# Editing an antibody against CzcR

The target was the HTH-type transcriptional regulator CzcR from the Bacillus cereus group.

Target sequence: MNVFDFKVFTYVARLNSISLAAKELHMTQPAITHIINKLEKRYAITLFDRSRQGTILTENGKEFLVGVNRLLMEYEKLEETAFQLKNKSLYKIVLYKLN

Starting Fv, numbered sequentially along each chain: VH: QVQLQQSGAELVKPGASVKLSCKASGYNFTIYDIYWVKQRPGQGLEWIGEINASSGSTNFNEKFKSKATLTVDKSSSTAYMQLSSLTSEDSAVYYCTRDSRLSYWGQGTLVTVSA VL: DIQMTQSPASLSVSVGETVTITCRASENINQFLAWYQQKQGKSPQLLVYAADNLADGVPSRFSGSGSGTQYSLKINSLQSEDFGSYYCQHYFGFPITFGGGTKLEIK

Modelled complex:
Amino acid sequence: MNVFDFKVFTYVARLNSISLAAKELHMTQPAITHIINKLEKRYAITLFDRSRQGTILTENGKEFLVGVNRLLMEYEKLEETAFQLKNKSLYKIVLYKLN
Amino acid sequence: QVQLQQSGAELVKPGASVKLSCKASGYNFTIYDIYWVKQRPGQGLEWIGEINASSGSTNFNEKFKSKATLTVDKSSSTAYMQLSSLTSEDSAVYYCTRDSRLSYWGQGTLVTVSA
Amino acid sequence: DIQMTQSPASLSVSVGETVTITCRASENINQFLAWYQQKQGKSPQLLVYAADNLADGVPSRFSGSGSGTQYSLKINSLQSEDFGSYYCQHYFGFPITFGGGTKLEIK
């Protein structure tokens, strides 16, 4: 289980469609389906109803999405922090040389 | 700090084309899509389209599909939008933004189409 | 396309008052809704995403709420720096669309 699996969940939820999520994420439909099935199995909950009308969040799926949105925001902050820390060492070297 | 730095204002003639740039810094450019938004006085905000910064794959608002071309240069962390066959209706401020919830915005590029 | 109907179009209020701006979607957008503030001559900035999550650095006097087709932005104890324009935006499917905006003026 990785953070990307939760990102996939939000794309399916937002686009209401595995095929549109696959296009947006540059993935195959079977790969998206596999990730959704893995999430549902891990947490023993049904997140989506899959019908001719698309892939629609269940009530449990809507509640799960609240937590996933918070998780992904914190992950995004961590990624930005890590990127900035990498560049901070180079900036300190430049400042020393100007002094 | 995440920054989207856009190219400067453009004054162009009808029928011409213009290419706007959006240079990203402070994050891994390939992780997030770049969205483009148009703002005209009195017309509010309109989504033009998006580009995947890793693959270059695009998705457009149908209204702009024949007007705008989106590209990226991963090596310079820069997204581009070309506007073609310019008319006075294209006079606007154009923003680049990051992701579908538009978490970060460039400062905007004013395009003025004048005979 | 999902249409976003935002109200009021403009509002004149005093510092310290509480303001509520509303946004109605033409169909259920499952809380995929964001709010933006745009000050004169500046680009919009994200205030709220996913209907009720404050973006980083946004003061706690701002709050978002709603579900289905009905959403609100509330500003408690308005400050002088809060004047400007406010926009809602859905990102449920494509195309993403914006509300018409609310111009908030300080009396």

All structures and binding effects here are computed estimates, untested by experiment.

## Trial 1

Three light-chain edits came first: Gln31 to Tyr (CDR-L1), Tyr49 to Phe (framework) and Asp52 to Glu (CDR-L2). Only Tyr49 had steadily touched the target, at Met73.

The edits were predicted to help binding, and the variant became the parent sequence. Tyr31 packed against target Lys62, Phe49 covered Asn69 and Met73, and Glu52 grazed Val66. Heavy-chain Arg101 also gained contacts with target Asn69, Leu72 and Met73. Broader coverage of this helix probably contributed.

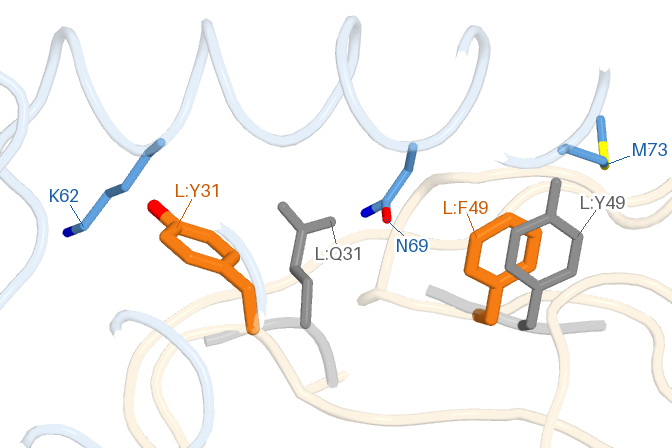
Light-chain Tyr49 to Phe and Gln31 to Tyr, with old side chains gray, new ones orange, and target Lys62, Asn69 and Met73 blue. Dashes in these pictures mark polar contacts in a single prediction; the discussion ignores those that don't recur across predictions.

## Trial 2

Light-chain Asn30 to Arg (CDR-L1) joined Gly93 to Ala and Phe94 to Tyr (CDR-L3). Asn30 had brushed target Ile56 and Leu57, Gly93 had hydrogen-bonded backbone to backbone with Arg14, and Phe94 had rested on Leu15.

The predicted verdict was a large loss. No reliable binding geometry emerged, leaving the cause uncertain.

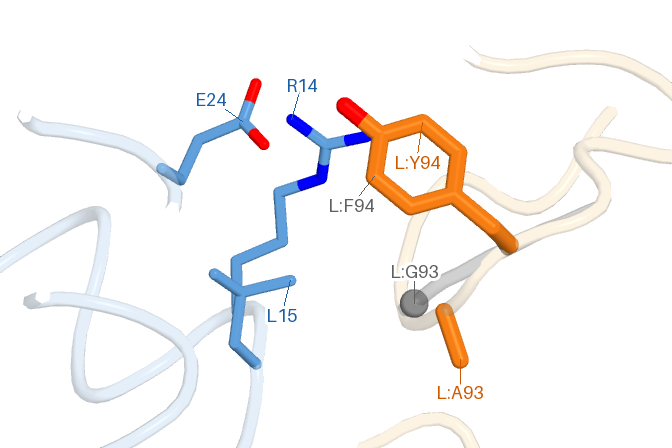
Light-chain Phe94 to Tyr and Gly93 to Ala, overlaid on the parent pose near target Arg14, Leu15 and Glu24.

## Trial 3

Heavy-chain Arg98 to Ser and Leu102 to Val (CDR-H3) accompanied light-chain Phe92 to Ala (CDR-L3). Arg98 had paired with target Glu80, Leu102 had lain against Met73, Glu76 and Lys77, and Phe92 against Arg14 and Asn16.

Predicted binding dropped sharply. Ser98 lost the salt bridge, Val102 missed Met73, and Ala92 only grazed Arg14. These shorter side chains apparently lacked reach.

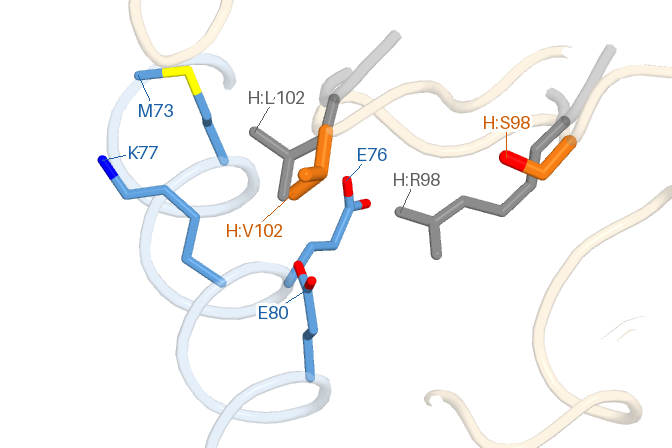
Heavy-chain Leu102 to Val and Arg98 to Ser beside target Met73, Glu76, Lys77 and Glu80.

## Trial 4

Heavy-chain Leu102 to Tyr came with light-chain Tyr31 to Gln, Phe92 to Lys and Phe94 to Arg. The old residues had touched target Met73, Lys62, Arg14 and Leu15, respectively, among others.

The prediction was much reduced binding. Lys92 hydrogen-bonded to target Arg14, but Arg94 brought a like charge near it, and Gln31 lost contact. Tyr102 no longer packed against Met73, perhaps because a rigid ring fitted poorly.

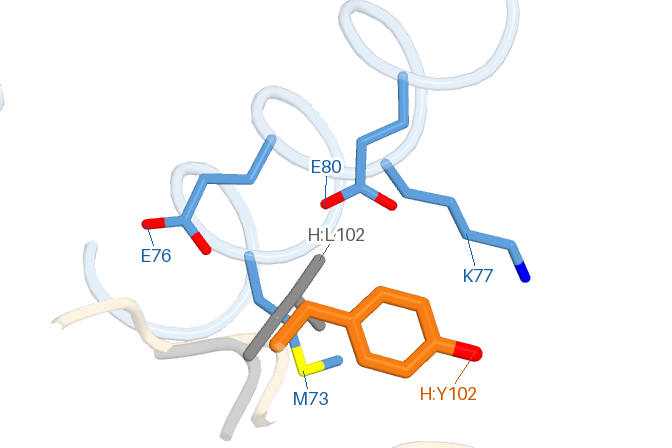
Heavy-chain Leu102 to Tyr beside target Met73, Glu76, Lys77 and Glu80.

## Trial 5

Heavy-chain Leu102 to Asn joined light-chain Phe49 to Val and Gly93 to Met. Leu102 and Phe49 had shared target Met73, while Gly93 had bonded to Arg14.

Versus the parent sequence, this was probably a far weaker binder. Asn102 added hydrogen bonds to target Met73 and Glu76, but Val49 missed Asn69 and Met93 lost Arg14. New polar contacts apparently could not compensate.

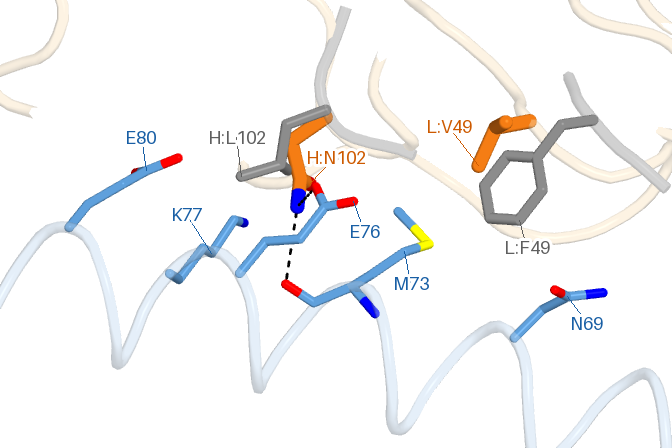
Heavy-chain Leu102 to Asn and light-chain Phe49 to Val beside target Asn69, Met73, Glu76, Lys77 and Glu80.

## Trial 6

Heavy-chain Ser100 to Tyr (CDR-H3) accompanied light-chain Asn53 to Gly (CDR-L2) and Gly93 to Ser. Ser100 had grazed target Glu76, Asn53 had hydrogen-bonded to Asn69 and the Val66 backbone, and Gly93 to Arg14.

The edits were predicted to hurt binding badly. The complex could not be modeled reliably, though removing Asn53's amide may have contributed.

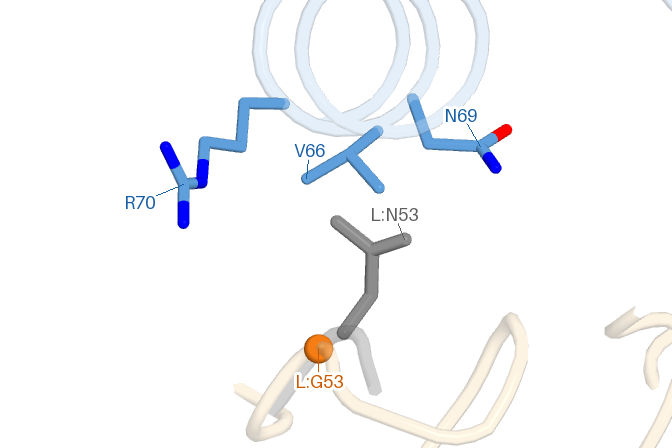
Light-chain Asn53 to Gly, overlaid on the parent pose near target Val66, Asn69 and Arg70.

## Trial 7

Heavy-chain Arg101 to Pro (CDR-H3) joined light-chain Tyr31 to Asn and Phe92 to Gln. Arg101 had salt-bridged target Glu76, hydrogen-bonded to Asn69 and covered Leu72 and Met73. Tyr31 had touched Lys62, and Phe92 both Arg14 and Asn16.

The computed verdict was a heavy loss. Asn31 lost contact, while Gln92 bonded to the target's Arg14 backbone. Pro101 kept only packing with Met73 and Glu76, probably a costly change, since proline has neither a charge nor a backbone NH.

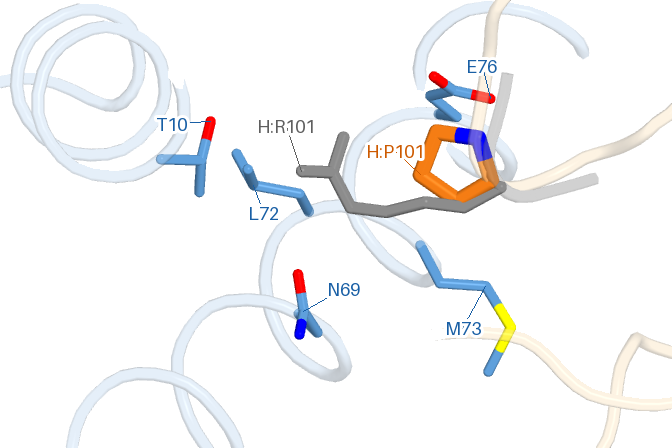
Heavy-chain Arg101 to Pro beside target Thr10, Asn69, Leu72, Met73 and Glu76.

## Trial 8

Heavy-chain Tyr35 to Gly (CDR-H1) and Ser57 to Asn (CDR-H2) came with light-chain Asn53 to Gly. Tyr35 had brushed target Arg14, Ser57 had brushed His26, and Asn53 had bonded to Val66 and Asn69.

Modeled binding dropped. Asn57 hydrogen-bonded to target His26, but neither glycine made steady contact, and heavy-chain Arg101 lost target Asn69 and Leu72. The weakened network around Asn69 likely mattered.

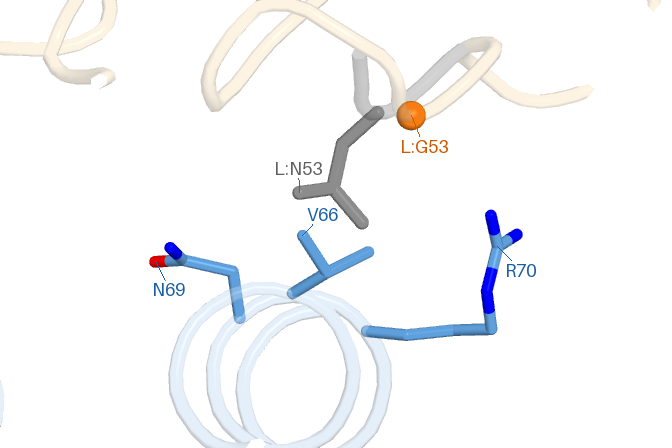
Light-chain Asn53 to Gly beside target Val66, Asn69 and Arg70.

## Trial 9

Heavy-chain Ser57 to Asp and Arg101 to Pro joined light-chain Tyr31 to Lys and Phe94 to Arg. The old residues' target partners included His26, Glu76, Lys62 and Leu15, respectively.

The prediction called for greatly reduced binding. No dependable pose formed, and losing Arg101 was again a plausible cause.

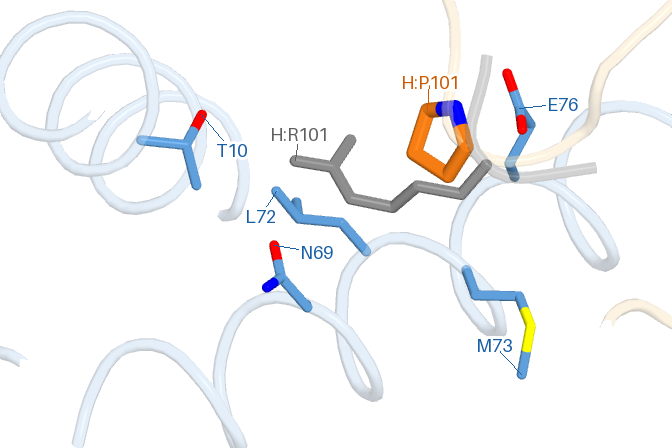
Heavy-chain Arg101 to Pro with target Thr10, Asn69, Leu72, Met73 and Glu76.

## Trial 10

Heavy-chain Asn28 to Thr (CDR-H1) and Leu102 to Tyr accompanied light-chain Tyr31 to Glu and Phe92 to Lys. The old residues had packed against target Phe83, Met73, Lys62 and Arg14, respectively, among others.

This variant was expected to bind far more weakly than the parent sequence. Its placement was too uncertain to show why.

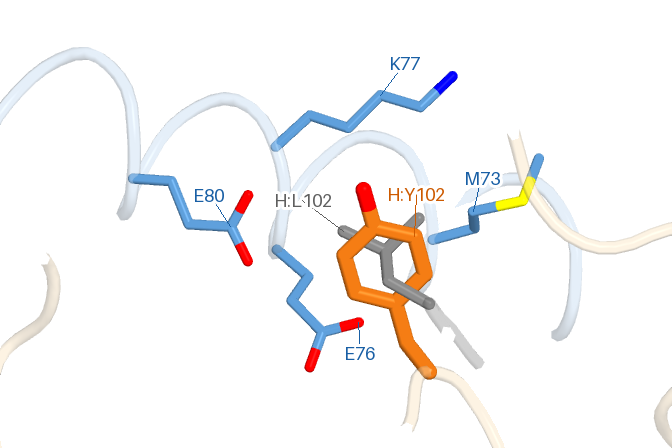
Heavy-chain Leu102 to Tyr with target Met73, Glu76, Lys77 and Glu80.

## Trial 11

Heavy-chain Ser55 to Asp and Ser57 to Asp (CDR-H2) joined light-chain Leu54 to Tyr (CDR-L2) and Phe94 to Arg. Both serines had grazed target His26, Leu54 had grazed Met73, and Phe94 had rested on Leu15.

These edits helped predicted binding, giving a new parent sequence. The aspartates made no steady contact, Tyr54 still grazed Met73, and Arg94 sat near the like-charged target Arg14. The benefit may have been indirect: heavy-chain Asp33 and Glu50 no longer lay near acidic target Glu24, and light-chain Asn30 bonded to target Ala13 and Asn16. Arg94 had also appeared in two losing variants, so context evidently mattered.

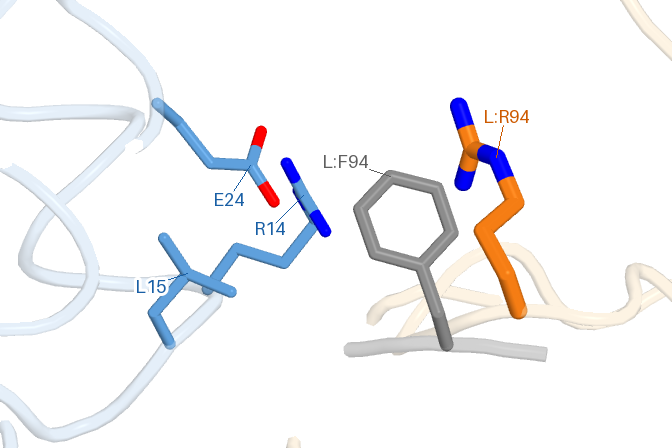
Light-chain Phe94 to Arg beside target Arg14, Leu15 and Glu24.

## Trial 12

Heavy-chain Ser100 to Lys and Tyr104 to Pro (CDR-H3) came with light-chain Tyr31 to Arg and Gly93 to Leu. Tyr104 had hydrogen-bonded to target Glu80 and Tyr31 had touched Lys62, while Ser100 and Gly93 had skimmed Glu76 and Arg14.

The modeled verdict was a large loss. Arg31 kept Lys62 and Leu93 brushed Leu15, but Pro104 lost Glu80 and Lys100 pressed against Arg14. Charge repulsion and heavy-chain Arg101's lost contacts probably outweighed a new salt bridge from light-chain Arg94 to target Glu24.

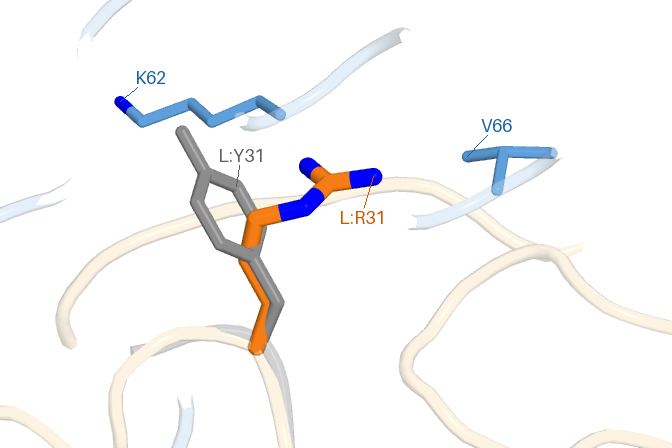
Light-chain Tyr31 to Arg beside target Lys62 and Val66.

## Trial 13

The light-chain edits were Tyr31 to Gln, Tyr91 to Phe (CDR-L3) and Phe92 to Lys. Tyr31 had touched target Lys62, Tyr91 had grazed Arg14, and Phe92 had packed against and bonded to Arg14.

Predicted binding stayed about level, and the parent sequence was kept. Gln31 grazed target Leu65, Phe91 still grazed Arg14, and Lys92 hydrogen-bonded to Arg14 and Asn16, possibly offsetting lost packing. This suggested that Gln31 and Lys92 were not the main problem in trial 4.

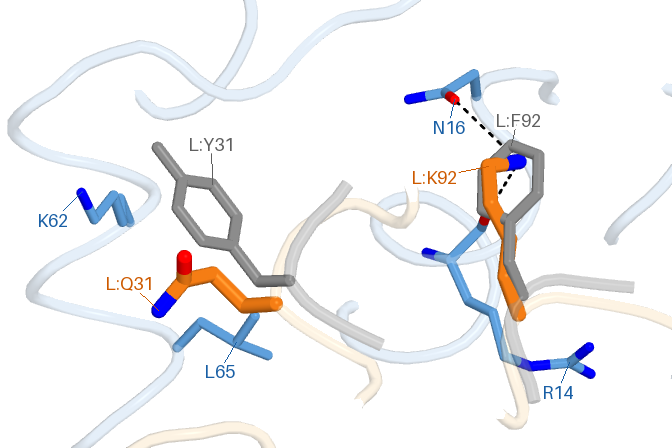
Light-chain Phe92 to Lys and Tyr31 to Gln beside target Arg14, Asn16, Lys62 and Leu65.

## Trial 14

Heavy-chain Asn28 to Asp, Ile31 to Asp (CDR-H1) and Arg101 to Gly joined light-chain Phe49 to Tyr. Asn28 had touched target Phe83, Arg101 and Phe49 had shared Asn69 and Met73, and Ile31 had no steady partner.

The computed call was severely reduced binding, with no trustworthy pose. Glycine could offer none of Arg101's side-chain contacts, a likely factor.

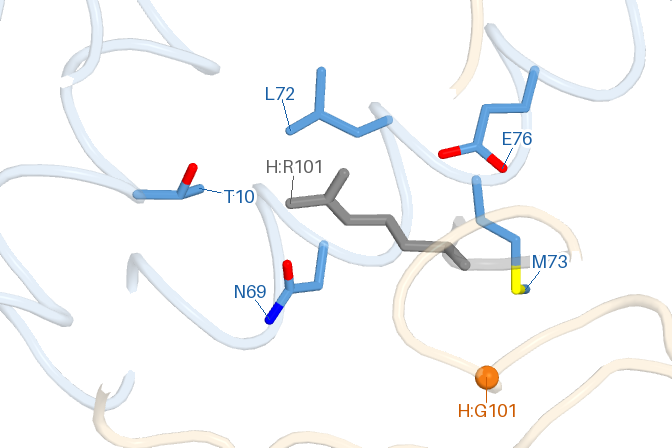
Heavy-chain Arg101 to Gly, overlaid on the parent pose near target Thr10, Asn69, Leu72, Met73 and Glu76.

## Trial 15

Heavy-chain Arg101 to Ala, Leu102 to Trp and Tyr104 to His all fell in CDR-H3. Together, the old residues had gripped the target helix from Asn69 to Glu80.

Against the parent sequence, this was probably a much weaker binder. No convincing complex emerged, plausibly because three central contact residues changed at once.

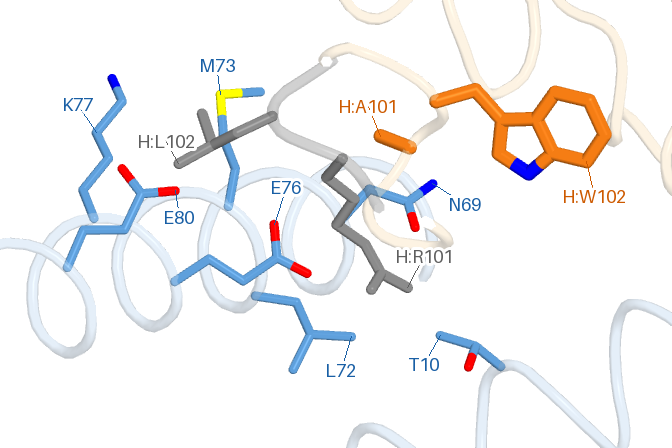
Heavy-chain Arg101 to Ala and Leu102 to Trp with target Thr10, Asn69, Leu72, Met73, Glu76, Lys77 and Glu80.

## Trial 16

Heavy-chain Ile31 to Lys and Asp33 to Asn (CDR-H1) accompanied light-chain Pro95 to Ser (CDR-L3). None of the old residues had steadily touched the target.

The edits were predicted to help binding and were kept. The new residues made no steady contact either, so direct interactions did not explain the gain. CDR-L3 may have settled differently, since light-chain Tyr91 and Gly93 re-engaged target Arg14, although light-chain Asn30 lost its hydrogen bonds.

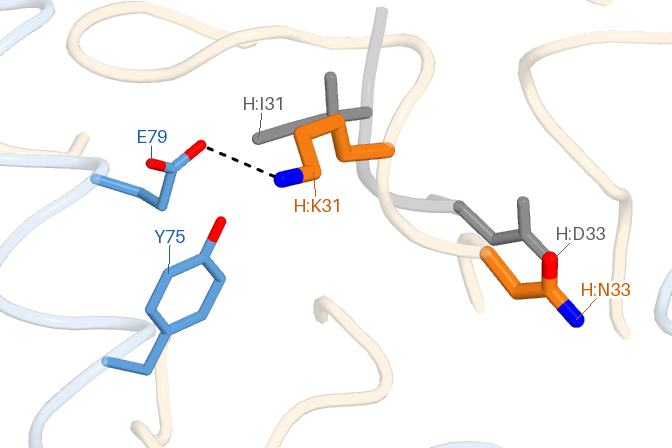
Heavy-chain Ile31 to Lys and Asp33 to Asn with target Tyr75 and Glu79.

## The final design

The best design combined the edits of trials 1, 11 and 16. It had a confidently modeled interface and far better predicted binding than the start.

Final sequence: VH: QVQLQQSGAELVKPGASVKLSCKASGYNFTKYNIYWVKQRPGQGLEWIGEINASDGDTNFNEKFKSKATLTVDKSSSTAYMQLSSLTSEDSAVYYCTRDSRLSYWGQGTLVTVSA VL: DIQMTQSPASLSVSVGETVTITCRASENINYFLAWYQQKQGKSPQLLVFAAENYADGVPSRFSGSGSGTQYSLKINSLQSEDFGSYYCQHYFGRSITFGGGTKLEIK

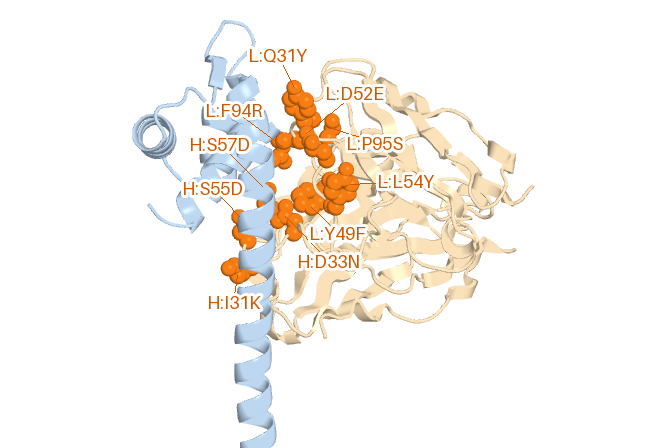
The final complex, with the target pale blue, the binder pale orange and changed side chains as orange spheres.

## What the predictions favored

Heavy-chain CDR-H3 appeared to anchor the interface. The predictions favored arginine at 101, bridging target Glu76 and reaching Asn69, and medium-sized, nonpolar leucine at 102 against Met73 and Lys77. Heavy-chain Arg98 and Tyr104 met target Glu80 with a positive charge and a hydrogen-bond donor.

On the light chain, they favored an aromatic ring at 49 over target Met73, an amide at 53 for Val66 and Asn69, and glycine at 93 beside Arg14, near aromatic Phe32, Tyr91 and Phe92. Light-chain Glu52, Asp56 and Arg94 ended up paired with the oppositely charged target Lys62, Lys77 and Glu24. Light-chain positions 31, 91 and 92 tolerated one combined change.

The predictions argued against replacing heavy-chain Arg101 or Leu102, or light-chain Asn53 or Gly93, since every variant that did so fared worse. Edits always came in groups, however, so these preferences remained inferences.